Engineer: One glutamate on a helix of the target meets a tyrosine, a phenylalanine and an arginine of our starting nanobody. The target is an anti-sigma factor antagonist from Solirubrobacter, possibly just one domain of it.

The target sequence is: MKPPVFEIESREADGTVLLALSGELDLAGAPELDAALSSVREAGKGLTIDLSELDFIDSSGLGVLVRFHNAAGTAGYEYSVIAGPPPVHRAFVLSGLDQALPFAARS

The starting nanobody is: EVQLVESGGGLVQAGGSLGLSCSASGLNFAGSSWGWYRQAPGKQREFVARIFVTGFTAYADTVKGRFTISRDNAKNTVYLQMNSLKPEDTAVYYCSSHQGGSEEYWGQGTLVTVSS

Computed backbone of the complex, before any changes:
Amino acid sequence: MKPPVFEIESREADGTVLLALSGELDLAGAPELDAALSSVREAGKGLTIDLSELDFIDSSGLGVLVRFHNAAGTAGYEYSVIAGPPPVHRAFVLSGLDQALPFAARS
Amino acid sequence: EVQLVESGGGLVQAGGSLGLSCSASGLNFAGSSWGWYRQAPGKQREFVARIFVTGFTAYADTVKGRFTISRDNAKNTVYLQMNSLKPEDTAVYYCSSHQGGSEEYWGQGTLVTVSS
């Protein structure tokens, strides 16, 4: 069985970029995510990081998100995160990032 | 059938420039995002640049400011303009199609050699 390919899909509406992540976010995919997040912030556009289709995240992926969050806080840059499926979201809960990152209200 | 064909590779001196092209067929070119990746001998393939359906671009830190990705939807072609080349840029360069959640498609690669 092949693991799902990590993928970033970009959509834009009303000056806000949605970066939808799918597959497995690990050491191989982390640099690409880092580059995409930086580019949206540098463009001065709004940002939503959509984790709803993500299958897996490890410490490399979490690290990218932590670094981005810290940089956004320093710059006064607001963004939001759509939580992933329970197994993925558990990684955020276990590391305390569910309380630190700007997750949108769960419904 | 999907076909991706890279071209434009070659030998160039450090500090020089080189333009790569990737011609695509057999898929919805405008509806796909496109990436360039590279692999030096004995190393894992690494991300270089990505252009999304929206036209938004992203670059690896090691090439930012030197490389430019672009696309021409009318020609079904993705480009990578490489300036200020360094010996560490030596690699086989691949283009890749990304269509969220589906299989990725890859070309056969084009060799770029940067001599000092």
């Amino acid at each position: 069985m092949k693991p799902p390919v990590f993928e970033i899909e970009s959509r834009e509406a009303d000056g806000t970029v949605l970066l939808a992540l799918s597959g497995e976010l690990d050491l191989a995919g982390a640099p690409e995510l880092d580059a995409a997040l930086s580019s949206v912030r540098e463009a001065g556009k709004g940002l939503t990081i959509d984790l709803s289709e993500l299958d897996f995240i490890d410490s490399s992926g979490l690290g990218v998100l932590v670094r981005f969050h810290n940089a956004a806080g320093t710059a006064g840059y607001e963004y939001s995160v759509i939580a992933g499926p329970p197994p993925v979201h558990r990684a955020f809960v276990l590391s305390g990032l569910d309380q630190a990152l700007p997750f949108a209200a769960r419904s | 059938e999907v076909q991706l064909v890279e071209s434009g590779g070659g030998l160039v001196q450090a500090g020089g420039s080189l333009g790569l092209s990737c011609s695509a067929s057999g898929l919805n070119f405008a509806g796909s995002s496109w990436g360039w990746y590279r692999q030096a001998p004995g190393k894992q393939r690494e991300f270089v640049a990505r252009i999304f359906v929206t036209g938004f671009t992203a670059y690896a830190d090691t090439v930012k400011g030197r490389f430019t990705i672009s696309r021409d939807n009318a020609k079904n072609t993705v480009y990578l303009q490489m300036n200020s080349l360094k010996p560490e840029d030596t690699a086989v360069y691949y283009c890749s199609s990304h269509q969220g959640g589906s299989e990725e498609y890859w070309g056969q690669g084009t060799l770029v050699t940067v001599s000092s």

What does the site look like?

Analyst: All structures and binding outcomes here are predictions, not measurements. Numbering runs sequentially along each chain, without an antibody scheme. That glutamate is the target's Glu32, and the site spans its helix and a neighboring strand bearing Glu7, Ile8 and Ser10. The binder covers this acidic surface with CDR2, CDR3 and part of its framework. Each variant is built on the reference, the best design so far, and compared with it.

Engineer: What happens with isoleucine in place of the binder's Thr54?

Analyst: This CDR2 threonine hydrogen-bonds to the target's Ser10 and packs against Ser10 and Arg11. The replacement is computed to be unfavorable, and no reliable pose emerges. Isoleucine is also branched but has no hydroxyl, so the lost hydrogen bond is the likely cost.

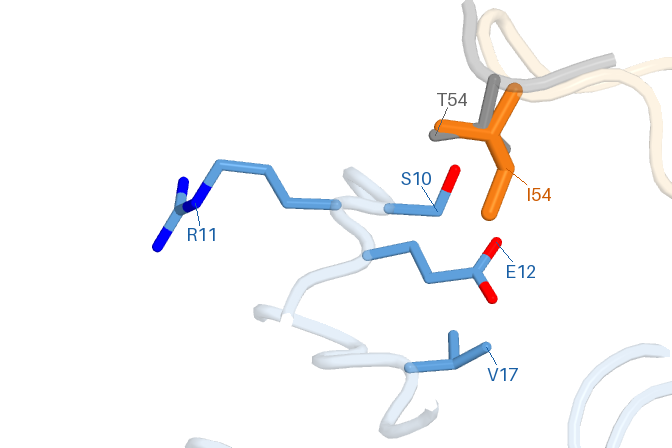
Isoleucine (orange) in place of Thr54 (gray), with target residues Ser10, Arg11 and Glu12 in blue. Throughout, dashed lines are the polar contacts of just the one model drawn; the text goes by what most predictions agree on, which may be fewer bonds.

Engineer: How about tyrosine in place of Arg50 and glutamate in place of Phe52?

Analyst: Both are in CDR2. Arg50 forms salt bridges with the target's Glu7 and Glu32 and hydrogen-bonds to the Ile8 backbone, while Phe52 rests on Ile8, Ser10 and Ala36. The pair is computed to be strongly unfavorable, with no dependable placement. Removing a positive charge and adding a negative one probably suits this acidic surface poorly.

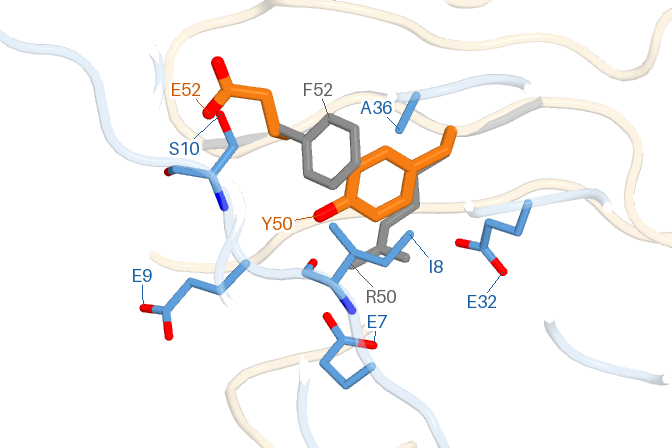
Tyrosine in place of Arg50 and glutamate in place of Phe52, overlaid on the reference pose near target Glu7, Ile8 and Glu32.

Engineer: And histidine in place of Arg50, tyrosine in place of Phe52 and serine in place of Phe56?

Analyst: Besides the two positions just described, this alters a CDR2 ring lying on the target's Ser39, Val40 and Ala43. The computed result is very unfavorable, and the binder's position is uncertain. Histidine is short and mostly neutral, and serine offers little nonpolar surface, but no single replacement can be blamed.

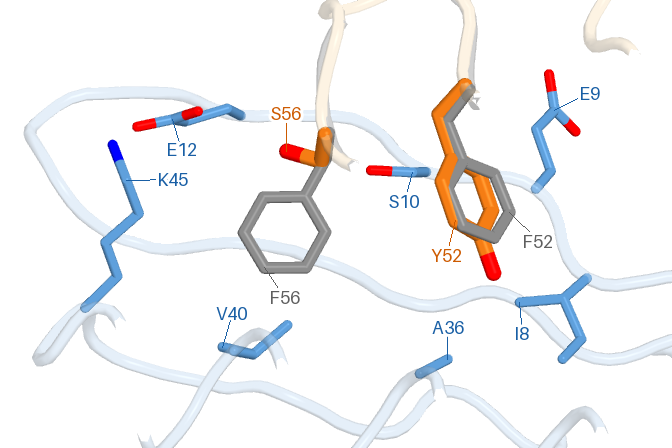
Tyrosine in place of Phe52 and serine in place of Phe56, overlaid on the reference pose near target Ile8, Ser10 and Val40.

Engineer: What about serine in place of Arg50, isoleucine in place of Phe56 and proline in place of Tyr59?

Analyst: Arg50 holds its salt bridges, Phe56 covers the helix, and Tyr59 in CDR2 only grazes the target's Ala35. Together the replacements are computed to be unfavorable. Without a trustworthy pose, I can only suggest lost charge pairing or a backbone distorted by proline.

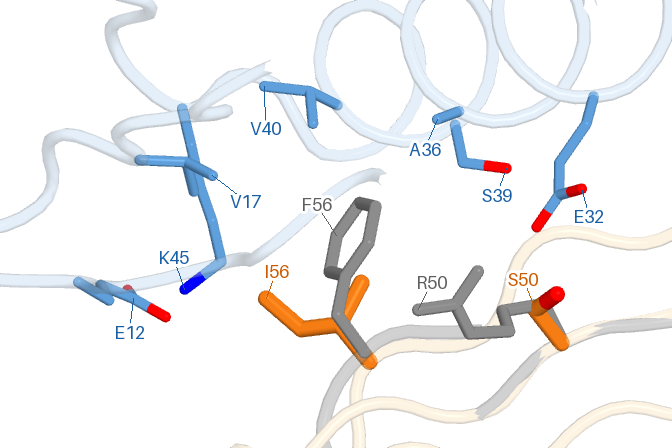
Isoleucine in place of Phe56 and serine in place of Arg50, overlaid on the reference pose near target Glu32, Ser39 and Val40.

Engineer: Suppose we take isoleucine in place of Phe52, tryptophan in place of Phe56 and proline in place of Gly101?

Analyst: The phenylalanines pack on the target's strand and helix, and Gly101 in CDR3 brushes its Glu7 and Ser22. This variant is computed to be unfavorable by a wide margin and finds no settled pose. Reshaped packing or a stiffened loop could be responsible.

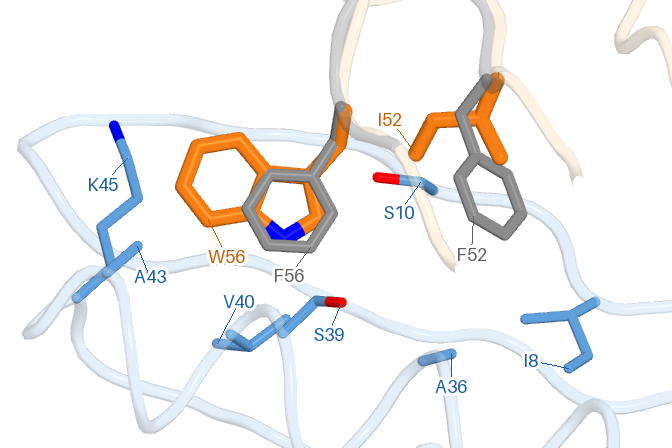
Tryptophan in place of Phe56 and isoleucine in place of Phe52, overlaid on the reference pose near target Ile8, Ala36 and Val40.

Engineer: What comes of leucine in place of Phe56 and asparagine in place of Gly100?

Analyst: Phe56 lies on Ser39, Val40 and Ala43, while Gly100 in CDR3 has no consistent target contact. The combination is computed to be favorable and becomes the reference. Leu56 keeps Ser39 and Val40 but gives up Ala43, and Asn100 lightly touches the target's Glu9. A smaller, flexible nonpolar side chain may fit the helix better, though the two effects cannot be separated.

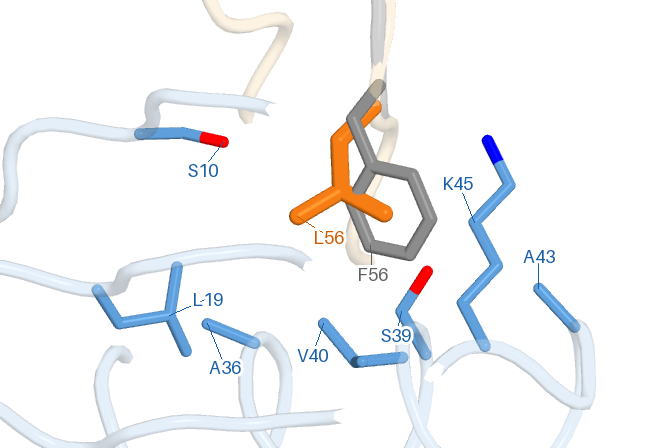
Leucine in place of Phe56, with target Ser39, Val40 and Ala43.

Engineer: How does it fare with aspartate in place of Thr54, histidine in place of Tyr59 and arginine in place of His98?

Analyst: Thr54 bonds to Ser10, Tyr59 skims Ala35, and His98 in CDR3 packs against Glu7 and hydrogen-bonds to it. The set is computed to be favorable, so all three carry forward.

Asp54 keeps the Ser10 hydrogen bond, although it loses the Arg11 packing and sits near the like-charged Glu12 of the target. His59 still only skims Ala35. Arg98 packs on Glu7 and forms a salt bridge with Glu32, while Arg50 lets go of Glu7 and the Ile8 backbone. Added positive charge at Glu32 plausibly outweighs those losses, but this variant does not isolate it.

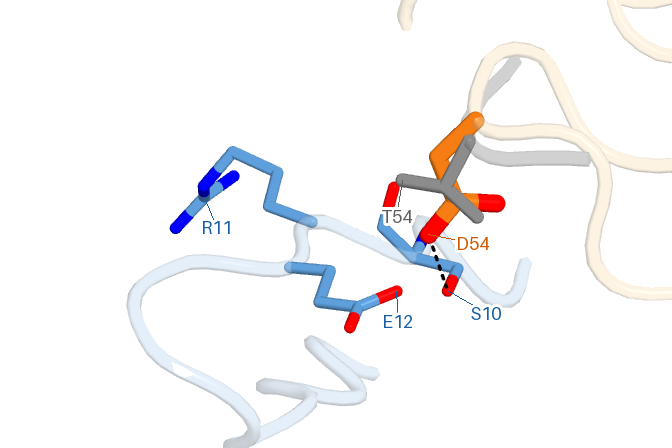
Aspartate in place of Thr54, with target Ser10, Arg11 and Glu12.

Engineer: What does tyrosine in place of Arg98 do?

Analyst: The arginine lies against Glu7 and pairs with Glu32. This lone replacement is computed to be highly unfavorable. The binder adopts a different pose, with Tyr98 on the target's Leu94 and Ser95, away from the original site. A neutral ring cannot form the salt bridge, which suggests that Arg98 helps fix the binder's position.

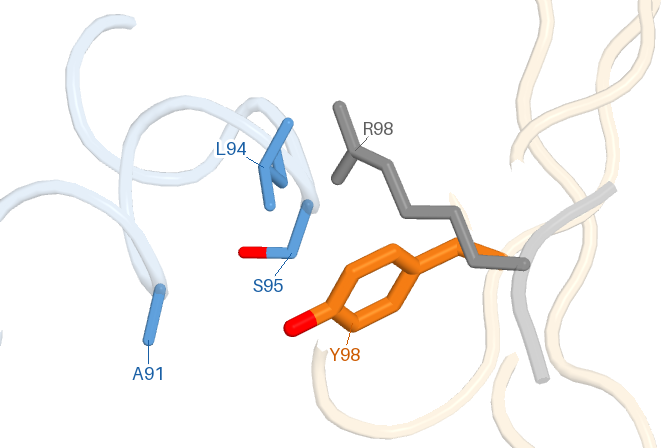
Tyrosine in place of Arg98, with the reference overlaid on the variant's pose near target Ala91, Leu94 and Ser95.

Engineer: And lysine in place of Ala58 together with tyrosine in place of Arg98?

Analyst: Ala58 in CDR2 sits against the target's Ala35 and Ala36, and Arg98 contacts Glu7 and Glu32. Again the computed effect is strongly unfavorable, this time without a clear pose. Lysine does not rescue the tyrosine replacement and may be too long for the space against the helix.

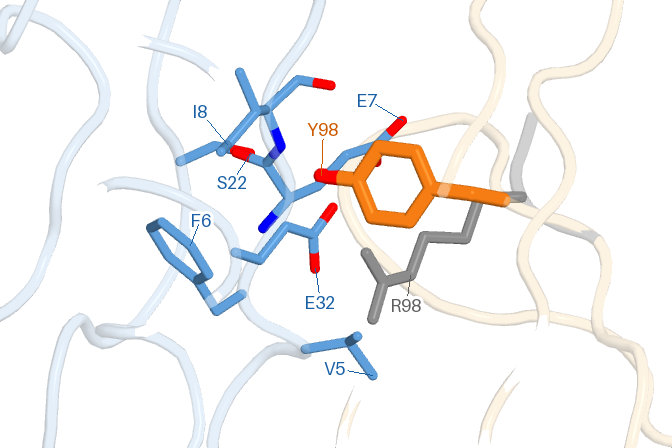
Tyrosine in place of Arg98, overlaid on the reference pose near target Val5, Glu7 and Glu32.

Engineer: What about tyrosine in place of Arg50, leucine in place of Asn100 and glutamine in place of Glu104?

Analyst: Arg50 now pairs only with Glu32. In CDR3, Asn100 grazes Glu7 and Glu9, and Glu104 grazes the target's Val5. The variant is computed to be markedly unfavorable and cannot be placed reliably. Since the CDR3 contacts are so light, the lost salt bridge is my main suspect.

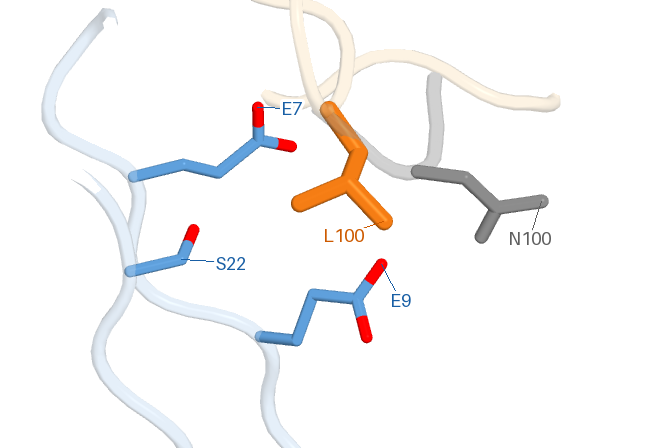
Leucine in place of Asn100, with target Glu7, Glu9 and Ser22.

Engineer: What if the only change is glycine in place of Arg50?

Analyst: That removes the side chain pairing with Glu32. Even alone, it is computed to be very unfavorable, leaving no credible pose. Arg98 apparently cannot compensate, and the missing charge and reach could also explain the earlier results at position 50.

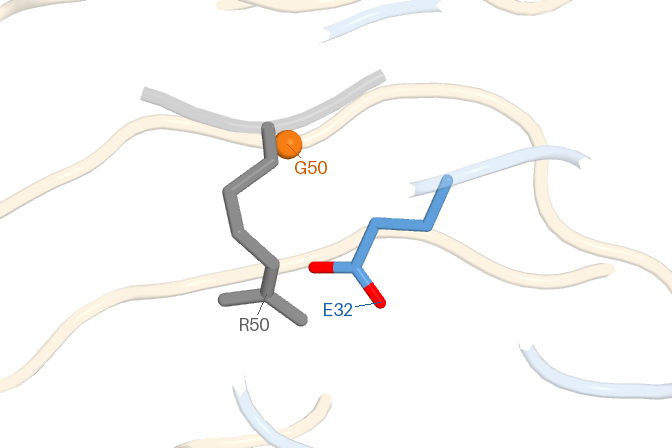
Glycine in place of Arg50, with target Glu32.

Engineer: How about aspartate in place of His59 and tyrosine in place of Glu104?

Analyst: The old residues make only glancing contact, with Ala35 and Val5 respectively. A large unfavorable change is computed. Asp59 still grazes Ala35 and Tyr104 packs on Val5, so the contacts do not explain it. Extra negative charge near the acidic helix is one possibility.

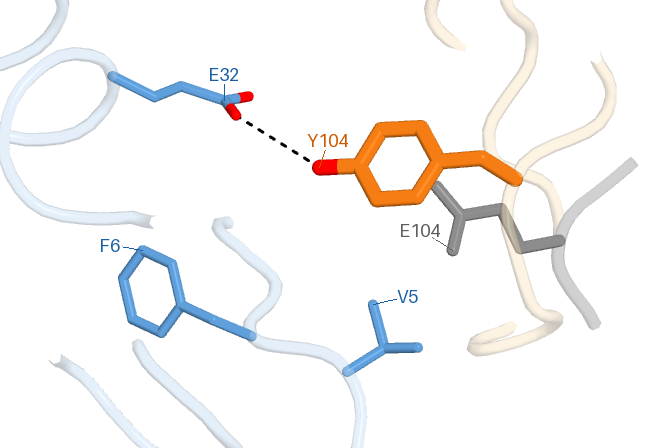
Tyrosine in place of Glu104, with target Val5, Phe6 and Glu32.

Engineer: And threonine in place of Ala58, serine in place of Arg98 and asparagine in place of Gln99?

Analyst: Ala58 meets Ala35 and Ala36, Arg98 spans Glu7 and Glu32, and Gln99 in CDR3 brushes Glu7. These are computed to be strongly unfavorable, with the pose unresolved. Serine cannot supply arginine's salt bridge, and threonine may crowd the helix.

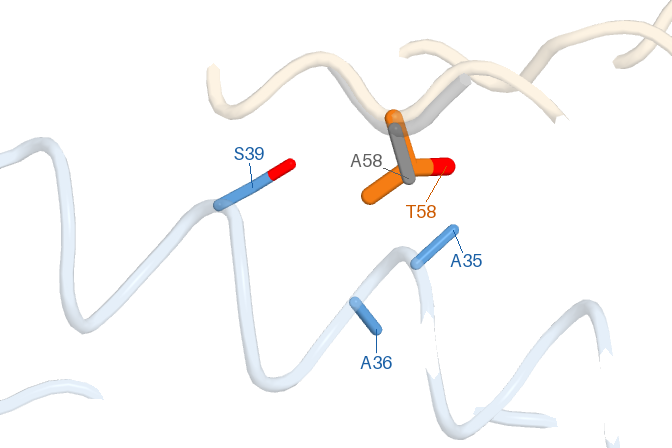
Threonine in place of Ala58, with target Ala35, Ala36 and Ser39.

Engineer: What follows from methionine in place of Arg50, tyrosine in place of Phe52 and valine in place of Leu56?

Analyst: Arg50 pairs with Glu32, Phe52 rests on Ile8 and Ser10, and Leu56 lies on Ser39 and Val40. The outcome is computed to be heavily unfavorable, and no firm pose appears. Methionine has length but no charge, which could account for it regardless of the other replacements.

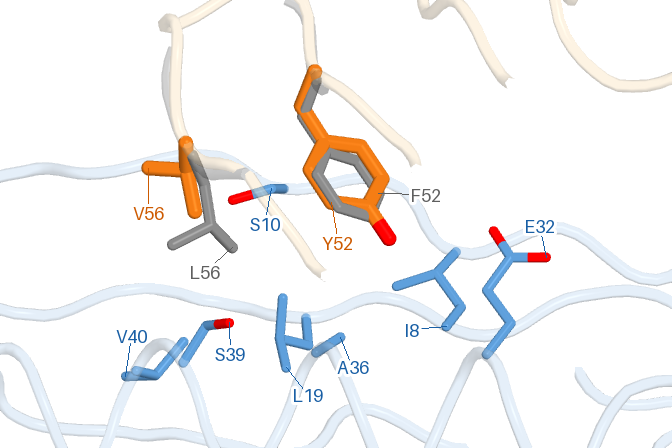
Tyrosine in place of Phe52 and valine in place of Leu56, overlaid on the reference pose near target Ile8, Glu32 and Val40.

Engineer: What about threonine in place of Arg98 and histidine in place of Gly101?

Analyst: Both old residues touch Glu7, the glycine only faintly, and Arg98 also pairs with Glu32. This pair is computed to be very unfavorable. The binder shifts, putting Thr98 on the target's Leu94 and His101 on its Ala91. The resemblance to the Tyr98 variant points toward the lost arginine.

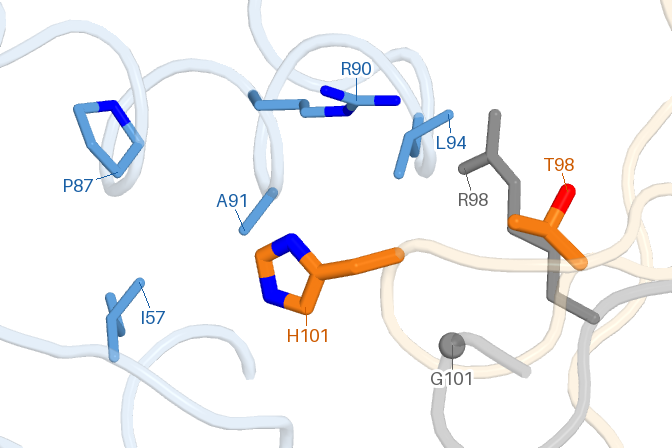
Threonine in place of Arg98 and histidine in place of Gly101, with the reference overlaid on the variant's pose near target Ala91 and Leu94.

Engineer: And tyrosine in place of Phe52 by itself?

Analyst: The phenylalanine packs on Ile8 and Ser10. The replacement is computed to be favorable, making this the reference. Tyr52 keeps that packing and adds a hydrogen bond to Glu32, while the binder's framework Tyr37 loses its own bond to that glutamate. Leu56 also gains contact with Ser10. The hydroxyl probably lets one residue link strand and helix. Earlier variants containing Tyr52 also lacked Arg50, which likely masked any benefit.

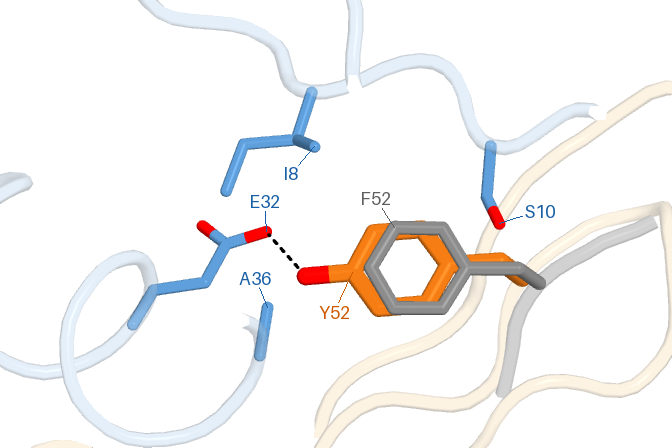
Tyrosine in place of Phe52, with target Ile8, Ser10, Glu32 and Ala36.

Engineer: What happens with tryptophan in place of Asp54, phenylalanine in place of Leu56 and methionine in place of Ser102?

Analyst: Asp54 hydrogen-bonds to Ser10, Leu56 packs on Ser10 and Val40, and Ser102 in CDR3 grazes Val5. The variant is computed to be strongly unfavorable, with no convincing pose. As with isoleucine at 54, a small polar partner for Ser10 is gone, and neighboring bulky rings may also crowd each other.

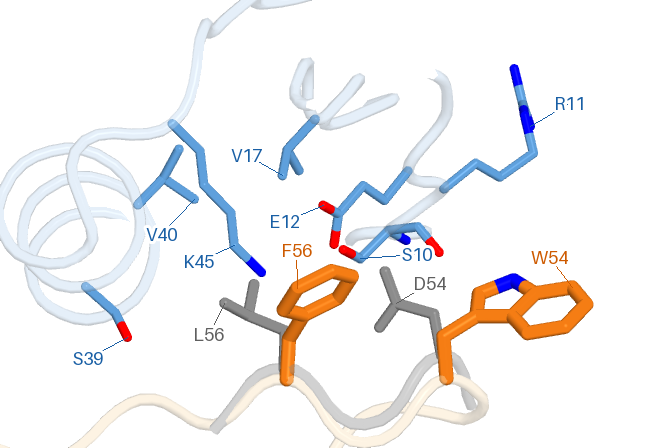
Tryptophan in place of Asp54 and phenylalanine in place of Leu56, overlaid on the reference pose near target Ser10, Arg11 and Val40.

Engineer: Which design comes out best overall?

Analyst: The reference carrying Tyr52, Asp54, Leu56, His59, Arg98 and Asn100. It is computed to be far more favorable than the start, with a confidently modelled interface.

Its sequence is: EVQLVESGGGLVQAGGSLGLSCSASGLNFAGSSWGWYRQAPGKQREFVARIYVDGLTAHADTVKGRFTISRDNAKNTVYLQMNSLKPEDTAVYYCSSRQNGSEEYWGQGTLVTVSS

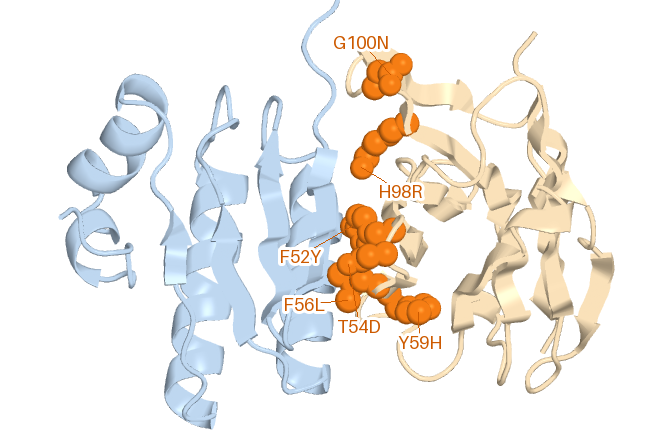
The whole final complex, with the target pale blue, the binder pale orange and side chains that differ from the start as orange spheres.

Engineer: What does this target want from a binder?

Analyst: The predictions favor surrounding the target's Glu32 with arginines at binder positions 50 and 98 and a tyrosine at 52, whose ring also packs on Ile8 and Ser10. Arg98 additionally lies along Val5 and Glu7 and bonds to the Phe6 backbone. Position 54 suits a small hydrogen-bonding partner for Ser10. Leucine at 56 and alanine at 58 fit against the helix, although neither preference is isolated.

Supporting contacts come from the binder's Phe47 on Pro31 and Glu32, its Lys64 paired with Glu42, and backbone hydrogen bonds from its Thr57 to Ser39 and Gly101 to Glu7. The predictions argue most clearly against losing either arginine or making 54 nonpolar, and more tentatively against bulk at 58 or negative charge at 52 and 59.